Researcher: The target is a DUF3617 family protein from a Thermodesulfobacteriales bacterium, possibly just one domain of it. The site is a surface of strands bordered by loops and a short helical stretch, and the binder is a 67-residue minibinder.

Target sequence: MNKFPRKWRYKQLFKLSLIVSFAVLASFSTAWAEESLPVVPGLYSVKSTTSSNLSPEPKSVTEEHCIPIDTFTPSMTLPDATCTATNVKKSGNKLRFDITCPGNVERPPMTGKAEVVTTKSTLNIKMEIVNTFEDKVYSVNSLSEGKRIGDCKK

Starting binder: MTPEELRAEFEEKVREAYDRLIDEVFEDMRRNGEPDPFGILFQSKLADAFARELRRLRRIYRARAAQ

This is the structural model for those sequences.
């Protein structure tokens, strides 16, 4: 019994060490992952409508945008680095989240809500960002309706 | 000026600022070559610029109301 080699114990310890190391690396990777939606890269015709509760008339513009990447992330909607996307919920081809920006001496705190829906040929983004000031709500709303019309031009 | 008139002037200036900032944010992004591949960063920057201007206008009109 005592003369049997310790190779068996080293193999078990070695396997356990590899498993622990792999699990630690995977944990770090998932801690940095951001929820996302797939996007088909291409040239999109995007109709963007901007409105506010301060103005009765929405303003629309249609532009072509080359989307060269295959992924939408909530960070792409943030106006600066102090803002965060929170309460991110993914359901199929839909991503919903809140936008939270802390205040400073020049800017009151502001909050927003976004909903993104993608298909093989469409990209729809709805966003509302609000400021509350002396029990009044000031809002900026947008709706971007994108349709893929081909490959990006060189 | 009555408090009601001062409030009405403030609200008019807020509406004017919203309309002005649409053009200013668009021109600033275009001038700086800032990429907006999904056509949505403009909307976030507009909301941020409006929040800053709203605070500035409130300071001005609160100071006037205290006089």
């Amino acid at each position: 019994m005592n003369k049997f080699p310790r190779k068996w114990r080293y193999k078990q310890l070695f396997k356990l060490s590899l498993i622990v190391s792999f699990a630690v690396l995977a944990s770090f990777s998932t801690a940095w992952a951001e929820e996302s939606l797939p996007v088909v890269p291409g040239l999109y015709s995007v109709k963007s409508t901007t409105s506010s509760n301060l103005s009765p008339e929405p303003k629309s513009v249609t532009e072509e945008h080359c989307i060269p990447i295959d992924t939408f992330t909530p960070s792409m909607t943030l106006p600066d680095a102090t803002c965060t996307a929170t309460n991110v919920k993914k359901s199929g081809n839909k991503l919903r989240f809140d936008i939270t920006c802390p205040g400073n001496v020049e800017r009151p705190p502001m909050t927003g809500k976004a909903e993104v829906v993608t298909t093989k040929s469409t990209l729809n983004i709805k966003m509302e960002i609000v400021n509350t000031f002396e029990d009044k709500v000031y809002s900026v709303n947008s709706l971007s309706e994108g349709k893929r019309i081909g490959d990006c031009k060189k | 000026m009555t408090p009601e008139e001062l409030r009405a002037e403030f609200e008019e200036k807020v509406r004017e600022a919203y309309d002005r900032l649409i053009d200013e944010v668009f021109e600033d992004m275009r001038r700086n070559g800032e990429p907006d591949p999904f056509g949505i960063l403009f909307q976030s920057k507009l909301a941020d610029a409006f929040a800053r201007e709203l605070r500035r206008l409130r300071r001005i009109y609160r100071a006037r109301a205290a006089q």

How does the binder sit?

Modeller: It presents two helices and the loop between them. All structures and binding effects here are computed, and none has been measured. Each round is compared with the current lead, initially the starting design.

Researcher: What happens with Ser44→Ile, in the binder's second helix?

Modeller: The serine hydrogen-bonds to the backbone of target Thr77 and rests against Pro79. Replacing it is predicted to impair binding. Isoleucine reaches target Pro79, Met127 and Ile129, but the added nonpolar contact apparently does not repay the lost hydrogen bond. Serine stays.

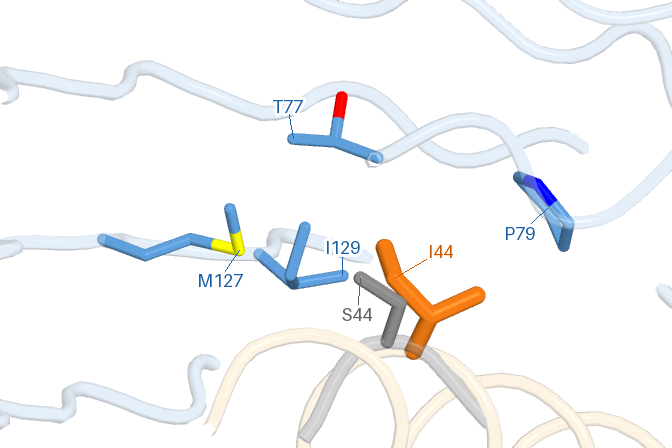
Ser44→Ile near target Thr77, Pro79, Met127 and Ile129, with the old side chain gray, the new one orange and target residues blue, as in all close-ups. The close-ups each come from a single predicted structure, whose polar contacts are dashed; the text follows the consensus of the predictions, so the two can differ.

Researcher: And Arg15→Lys + Lys45→Glu, one in each helix?

Modeller: Binder Arg15 lies against target Leu54, while Lys45 only grazes target Pro79. Predicted affinity is essentially unchanged. The new lysine hardly reaches Leu54, and the glutamate forms a salt bridge with target Arg6. These effects may cancel, or both may be minor. Neither substitution is kept.

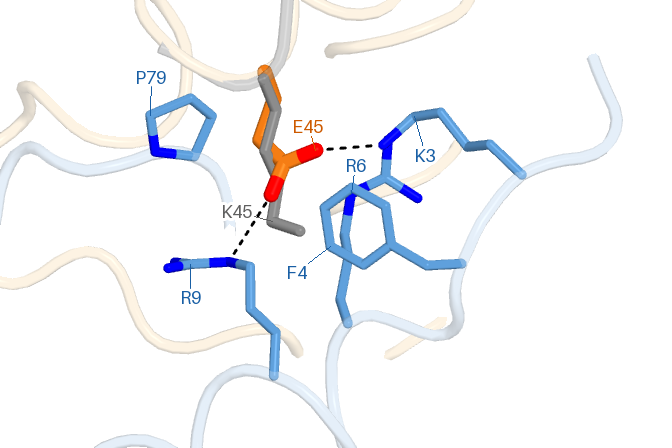
Lys45→Glu with target Arg6, Pro79 and nearby residues.

Researcher: What about Ile40→Gly, near the start of the second helix?

Modeller: The isoleucine contacts target Phe72 and Ile125. Removing its side chain is predicted to improve binding greatly. Glycine only skims target Thr77, Leu78, Pro79 and Met127, but the binder shifts: its Asp19 gains a hydrogen bond to target Ser55, and its Ile22 meets target Thr50. The side chain probably obstructed a better overall fit. This becomes the current lead.

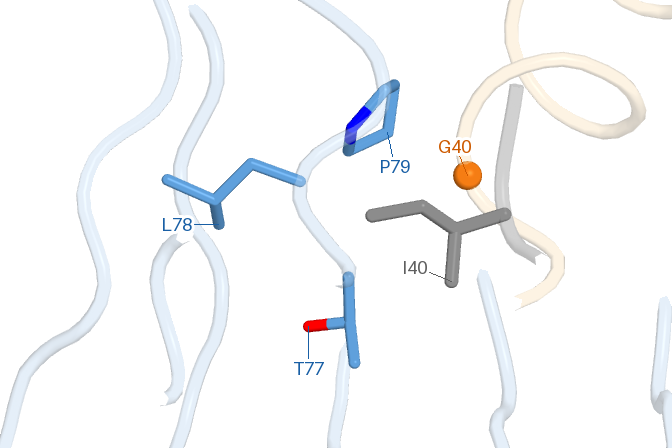
Ile40→Gly near target Thr77, Leu78 and Pro79, with the old binder laid onto the new pose.

Researcher: How does Ile22→Leu fare in the first helix?

Modeller: Ile22 sits against target Thr50 and Lys59. The calculation disfavors its isomer. Leucine retains only Lys59, and binder Gln43 loses its contact with target Met127 and its hydrogen bond to Ser142. Branching close to the backbone seems to suit this spot, so isoleucine remains.

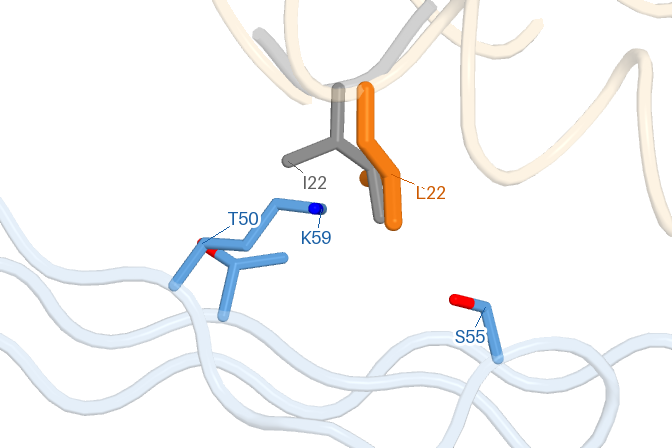
Ile22→Leu beside target Thr50, Ser55 and Lys59.

Researcher: What does Gly40→Phe do?

Modeller: The glycine has only glancing contact around target Thr77 to Pro79 and Met127. With phenylalanine, predicted affinity decreases sharply. The ring engages target Phe72, Thr77, Ile125 and Met127, yet the binder moves, losing the links from its Asp19 to target Ser55 and its Ile22 to target Thr50. Like isoleucine, it probably props the binder out of its better position. Glycine is retained.

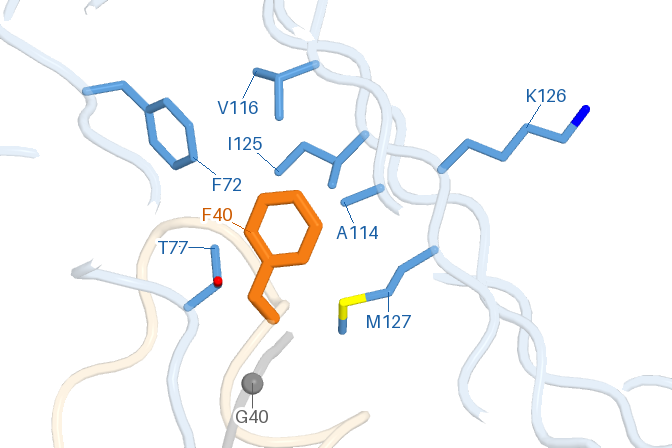
Gly40→Phe among target residues including Phe72, Thr77, Ile125 and Met127.

Researcher: And Pro35→Gln, in the binder's loop?

Modeller: Proline just brushes target His65. The substitution is predicted to be tolerated, without gain. Glutamine lies against His65 and hydrogen-bonds to it and to the backbone of target Cys66. Those bonds may merely replace bonds to water, or offset the loss of proline's rigidity. The current lead stands.

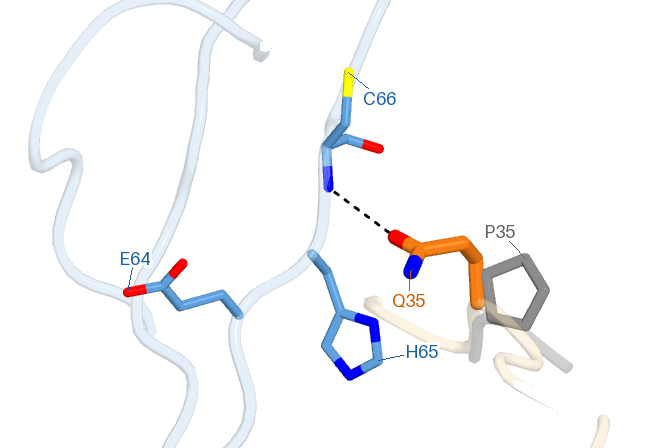
Pro35→Gln beside target Glu64, His65 and Cys66.

Researcher: What comes of Phe26→Met + Gln43→Arg?

Modeller: Phe26, in the first helix, touches target Val61. Gln43, in the second, lies on target Met127, Ile129 and Val140 and hydrogen-bonds to Ser142. The pair is predicted to be damaging and is dropped. The binder shifts, methionine scarcely reaches target Val61 and Glu63, and arginine leaves the nonpolar patch to hydrogen-bond with target Thr50. A long, charged side chain may suit that patch poorly, though this round cannot separate the substitutions.

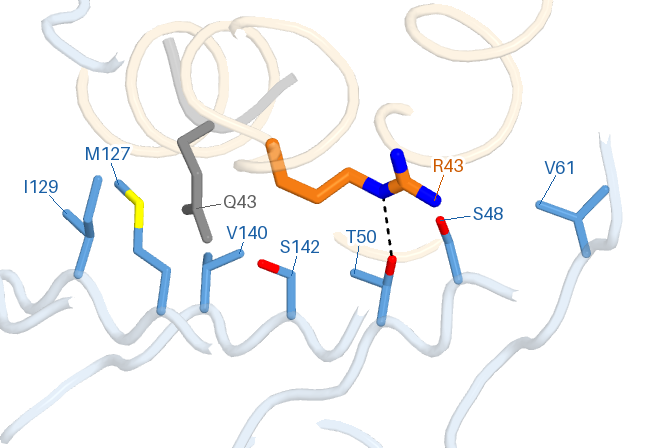
Gln43→Arg with target residues including Thr50, Met127, Ile129, Val140 and Ser142.

Researcher: How about Ala51→Phe, midway along the second helix?

Modeller: Alanine touches target Arg107 and Phe133. Here predicted affinity increases. The ring keeps both neighbors and extends to target Pro108, Asn131 and Tyr138, while binder Arg52 gains a salt bridge with target Glu106. Phenylalanine likely fills a partly aromatic hollow that a methyl group leaves open. It joins Gly40 in the current lead.

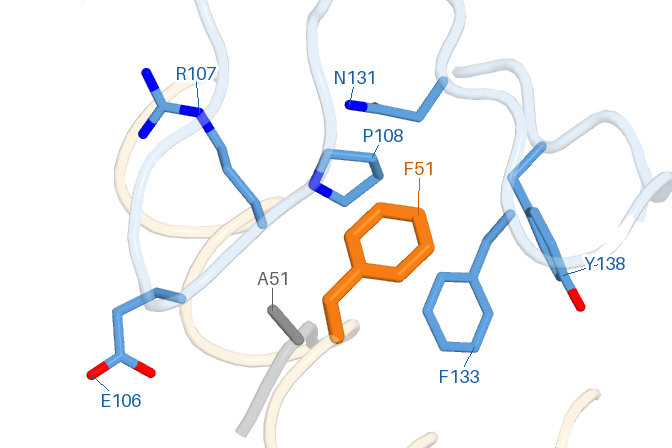
Ala51→Phe among target Glu106, Arg107, Pro108, Asn131, Phe133 and Tyr138.

Researcher: What is the effect of Phe26→Arg?

Modeller: In the current lead, this ring rests on target Ser48 and Val61. The calculation shows no clear preference. Arginine trades those contacts for a hydrogen bond to target Thr50, suggesting that the position accepts quite different chemistries. Phenylalanine is kept.

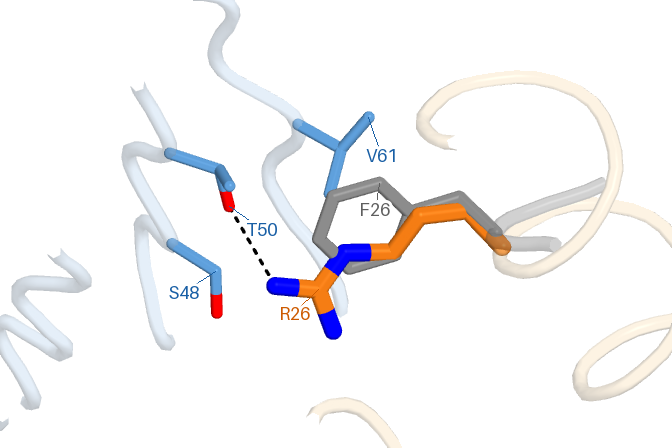
Phe26→Arg near target Ser48, Thr50 and Val61.

Researcher: And Phe51→Ser?

Modeller: Phe51 spans target Arg107, Pro108, Asn131, Phe133 and Tyr138. Serine is predicted to weaken binding. It reaches only Arg107, and the salt bridge from binder Arg52 to target Glu106 disappears. Alanine and serine both trail phenylalanine, which supports the idea that this space needs filling. The ring stays.

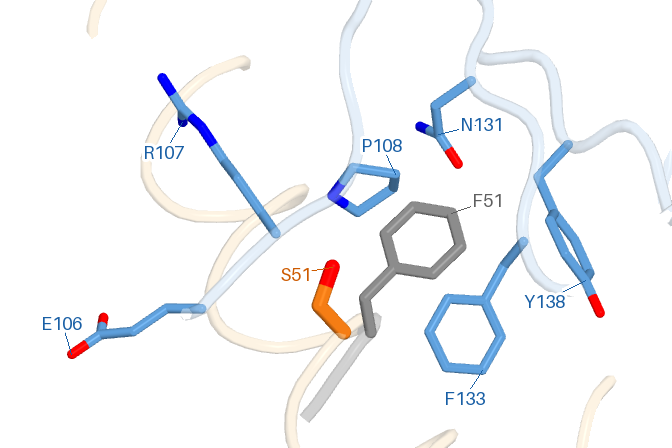
Phe51→Ser with target residues including Arg107, Pro108, Phe133 and Tyr138.

Researcher: What about Glu11→Asp + Gln43→Leu?

Modeller: Glu11, in the first helix, forms a salt bridge with target Lys136. Gln43 has its nonpolar neighbors and its hydrogen bond to target Ser142. Together the substitutions are predicted to be neutral. Aspartate preserves the bridge, and leucine contacts target Met127, Val140 and Ser142 without a hydrogen bond. Its nonpolar surface may compensate for that loss. Neither is adopted.

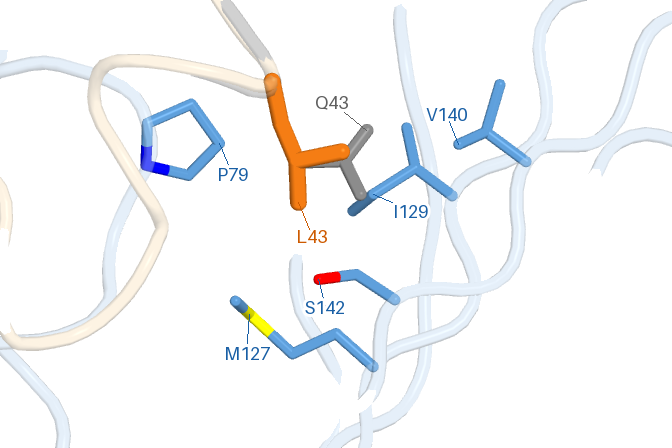
Gln43→Leu near target Pro79, Met127, Ile129, Val140 and Ser142.

Researcher: How does Gln43→Phe + Arg58→Tyr turn out?

Modeller: Besides Gln43 on its patch, this replaces Arg58, late in the second helix, which lies against target Phe133 and Glu134 and pairs with the latter's charge. The combination is strongly disfavored by the calculation and is discarded. Phenylalanine spreads across the patch to target Thr50 and Asn141. Tyrosine keeps arginine's neighbors but loses the salt bridge. The binder shifts, and its Asp19 no longer bonds to target Ser55. Crowding, lost charge or both could be responsible.

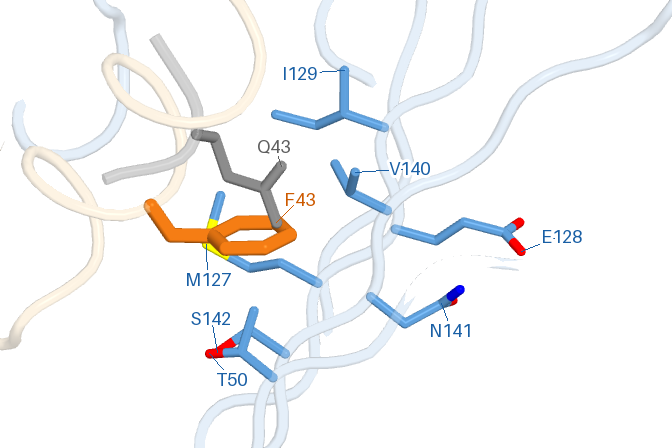
Gln43→Phe among target residues including Thr50, Met127, Ile129, Val140, Asn141 and Ser142.

Researcher: And Asp19→Tyr, in the first helix?

Modeller: Aspartate hydrogen-bonds to target Ser55 and forms a salt bridge with Lys59. Predicted affinity holds about steady. Tyrosine lies against target Glu57 and Lys59, perhaps replacing the polar bonds with surface contact. Those bonds therefore look dispensable in themselves, but the current lead keeps Asp19.

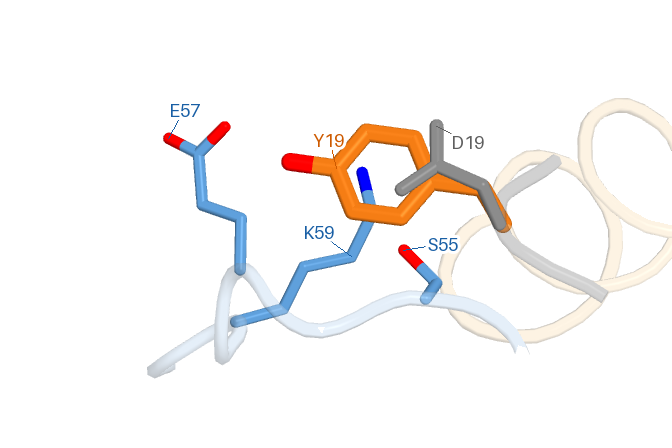
Asp19→Tyr beside target Ser55, Glu57 and Lys59.

Researcher: What does Phe26→Leu give?

Modeller: Again the ring starts on target Ser48 and Val61. Leucine is predicted to be tolerated, with no advantage, although it only grazes Val61. Along with the arginine result, this implies that the ring contributes little. The substitution is not carried forward.

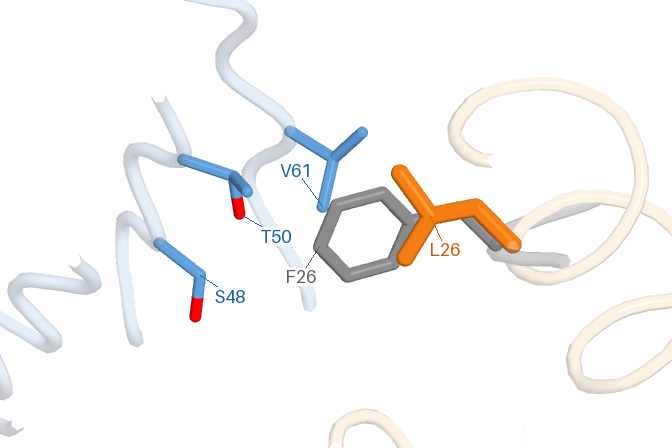
Phe26→Leu near target Ser48, Thr50 and Val61.

Researcher: What happens with Arg58→Trp?

Modeller: Arginine has its contact with target Phe133 and its salt bridge to Glu134. Tryptophan is predicted to impair binding severely. It touches both residues but cannot pair with the charge, and the binder shifts, separating its Asp19 from target Ser55 and Lys59. Since tyrosine also removed this bridge, the likely lesson is that a flexible, positive side chain suits this spot better than an aromatic one. Arginine remains.

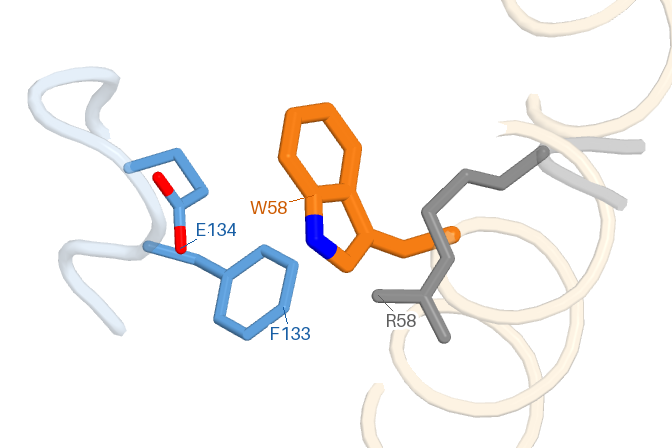
Arg58→Trp beside target Phe133 and Glu134.

Researcher: And Tyr18→His + Gln43→His?

Modeller: Tyr18, in the first helix, contacts target Ser52, Leu54 and Val140. Gln43 still covers target Met127, Ile129 and Val140 and bonds to Ser142. This pair is predicted to be advantageous. His18 hydrogen-bonds to target Ser52 and keeps Leu54. His43 preserves glutamine's interactions and adds target Pro79. Compact polar rings plausibly suit these mixed surfaces, although neither can be credited alone. Both enter the current lead.

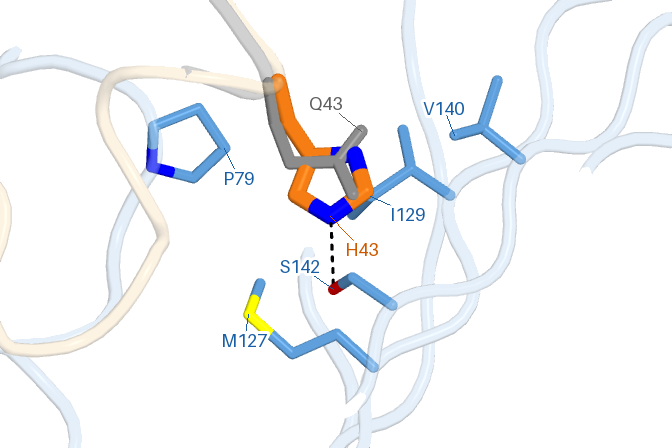
Gln43→His among target Pro79, Met127, Ile129, Val140 and Ser142.

Researcher: What about Arg15→Leu + Phe50→Met?

Modeller: Both binder residues touch target Leu54, and Phe50, from the second helix, also meets target Tyr138. Predicted affinity falls steeply. The new leucine still reaches Leu54, but methionine finds no stable partner, and binder Ser44 loses a hydrogen bond to target Asp80. Losing the ring is the more obvious explanation, though it is not isolated. The current lead is unchanged.

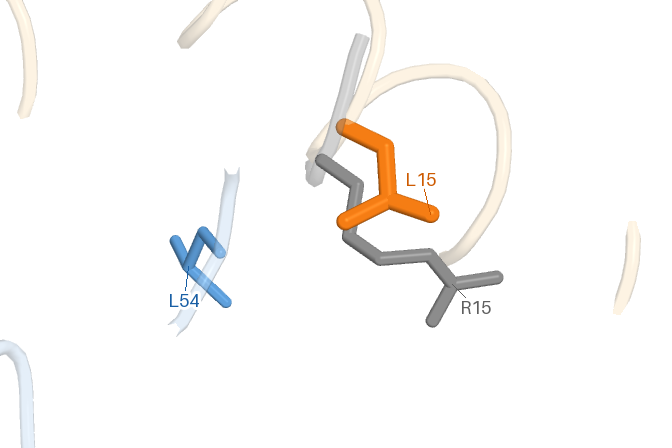
Arg15→Leu beside target Leu54.

Researcher: How does Asp48→Asn fare in the second helix?

Modeller: Aspartate touches target Glu106 and forms a salt bridge with Arg107. The calculation rates asparagine about equally. It keeps the Glu106 contact and hydrogen-bonds to Arg107, so a neutral polar partner seems sufficient beside these opposite charges. Asp48 is retained.

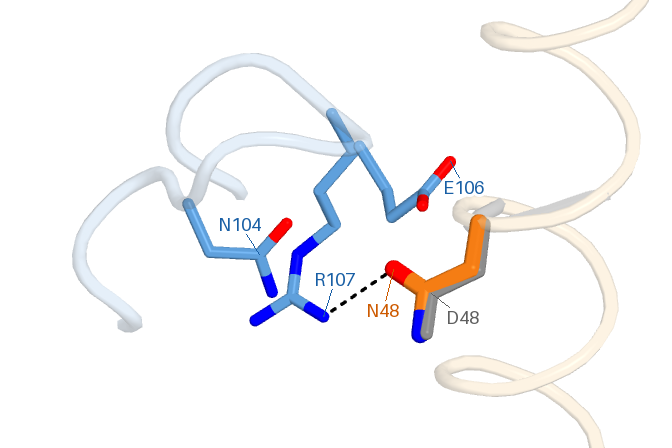
Asp48→Asn near target Asn104, Glu106 and Arg107.

Researcher: And Phe42→Lys, in the same helix?

Modeller: Phenylalanine rests on target Thr50. Lysine is predicted to be highly damaging. It makes only faint contact with target Met76, Leu78 and Pro79, while binder Ile22 and Asp23 lose target Lys59, and binder Pro37 loses target His65. The lost Thr50 contact hardly explains so large an effect; the ring may also brace the binder's helices. Phenylalanine stays.

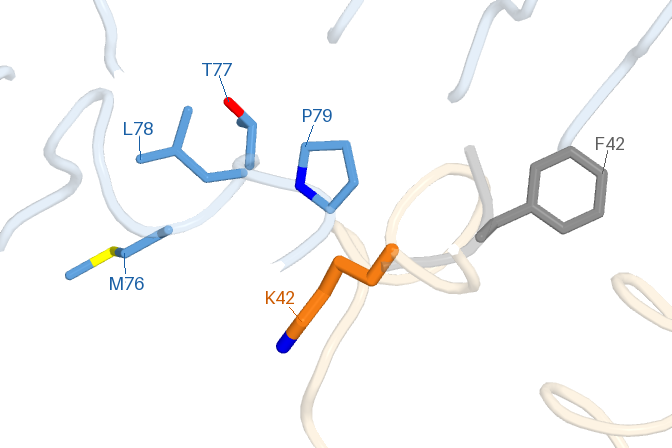
Phe42→Lys near target Met76, Thr77, Leu78 and Pro79, with the old binder laid onto the new pose.

Researcher: Which design is best overall?

Modeller: The one carrying Tyr18→His + Ile40→Gly + Gln43→His + Ala51→Phe. It is predicted to bind far better than the start, with a confidently modelled interface.

Final binder: MTPEELRAEFEEKVREAHDRLIDEVFEDMRRNGEPDPFGGLFHSKLADAFFRELRRLRRIYRARAAQ

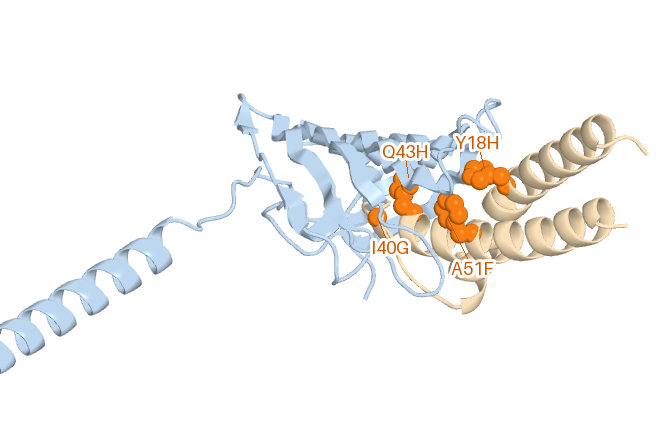
The whole final complex, with the target pale blue, the binder pale orange and side chains that differ from the start as orange spheres.

Researcher: So what does this target want from a binder?

Modeller: The predictions favor glycine at binder position 40, apparently to leave room, and a large ring at 51 to fill the space by target Pro108, Phe133 and Tyr138. They favor binder Arg58 opposite target Glu134, Ile22 against target Thr50 and Lys59, and a small hydrogen-bonding serine at 44. Histidines at 18 and 43 are favored as a pair, bonding to target Ser52 and Ser142.

Binder Phe42 is worth preserving, as is probably Phe50. Binder Phe38 lies among target Ile67, Phe72, Met76, Leu123 and Ile125, but its importance is untested. Binder positions 19, 26, 35 and 48 accept the alternatives tried.

The predictions argue against bulk at 40, small residues at 51, aromatics at 58, lysine at 42, leucine at 22 and isoleucine at 44. Arginine and phenylalanine at 43 are suspect, though each appears only alongside another substitution. Throughout, extra contact at one position is favored only if the rest of the binder still sits well.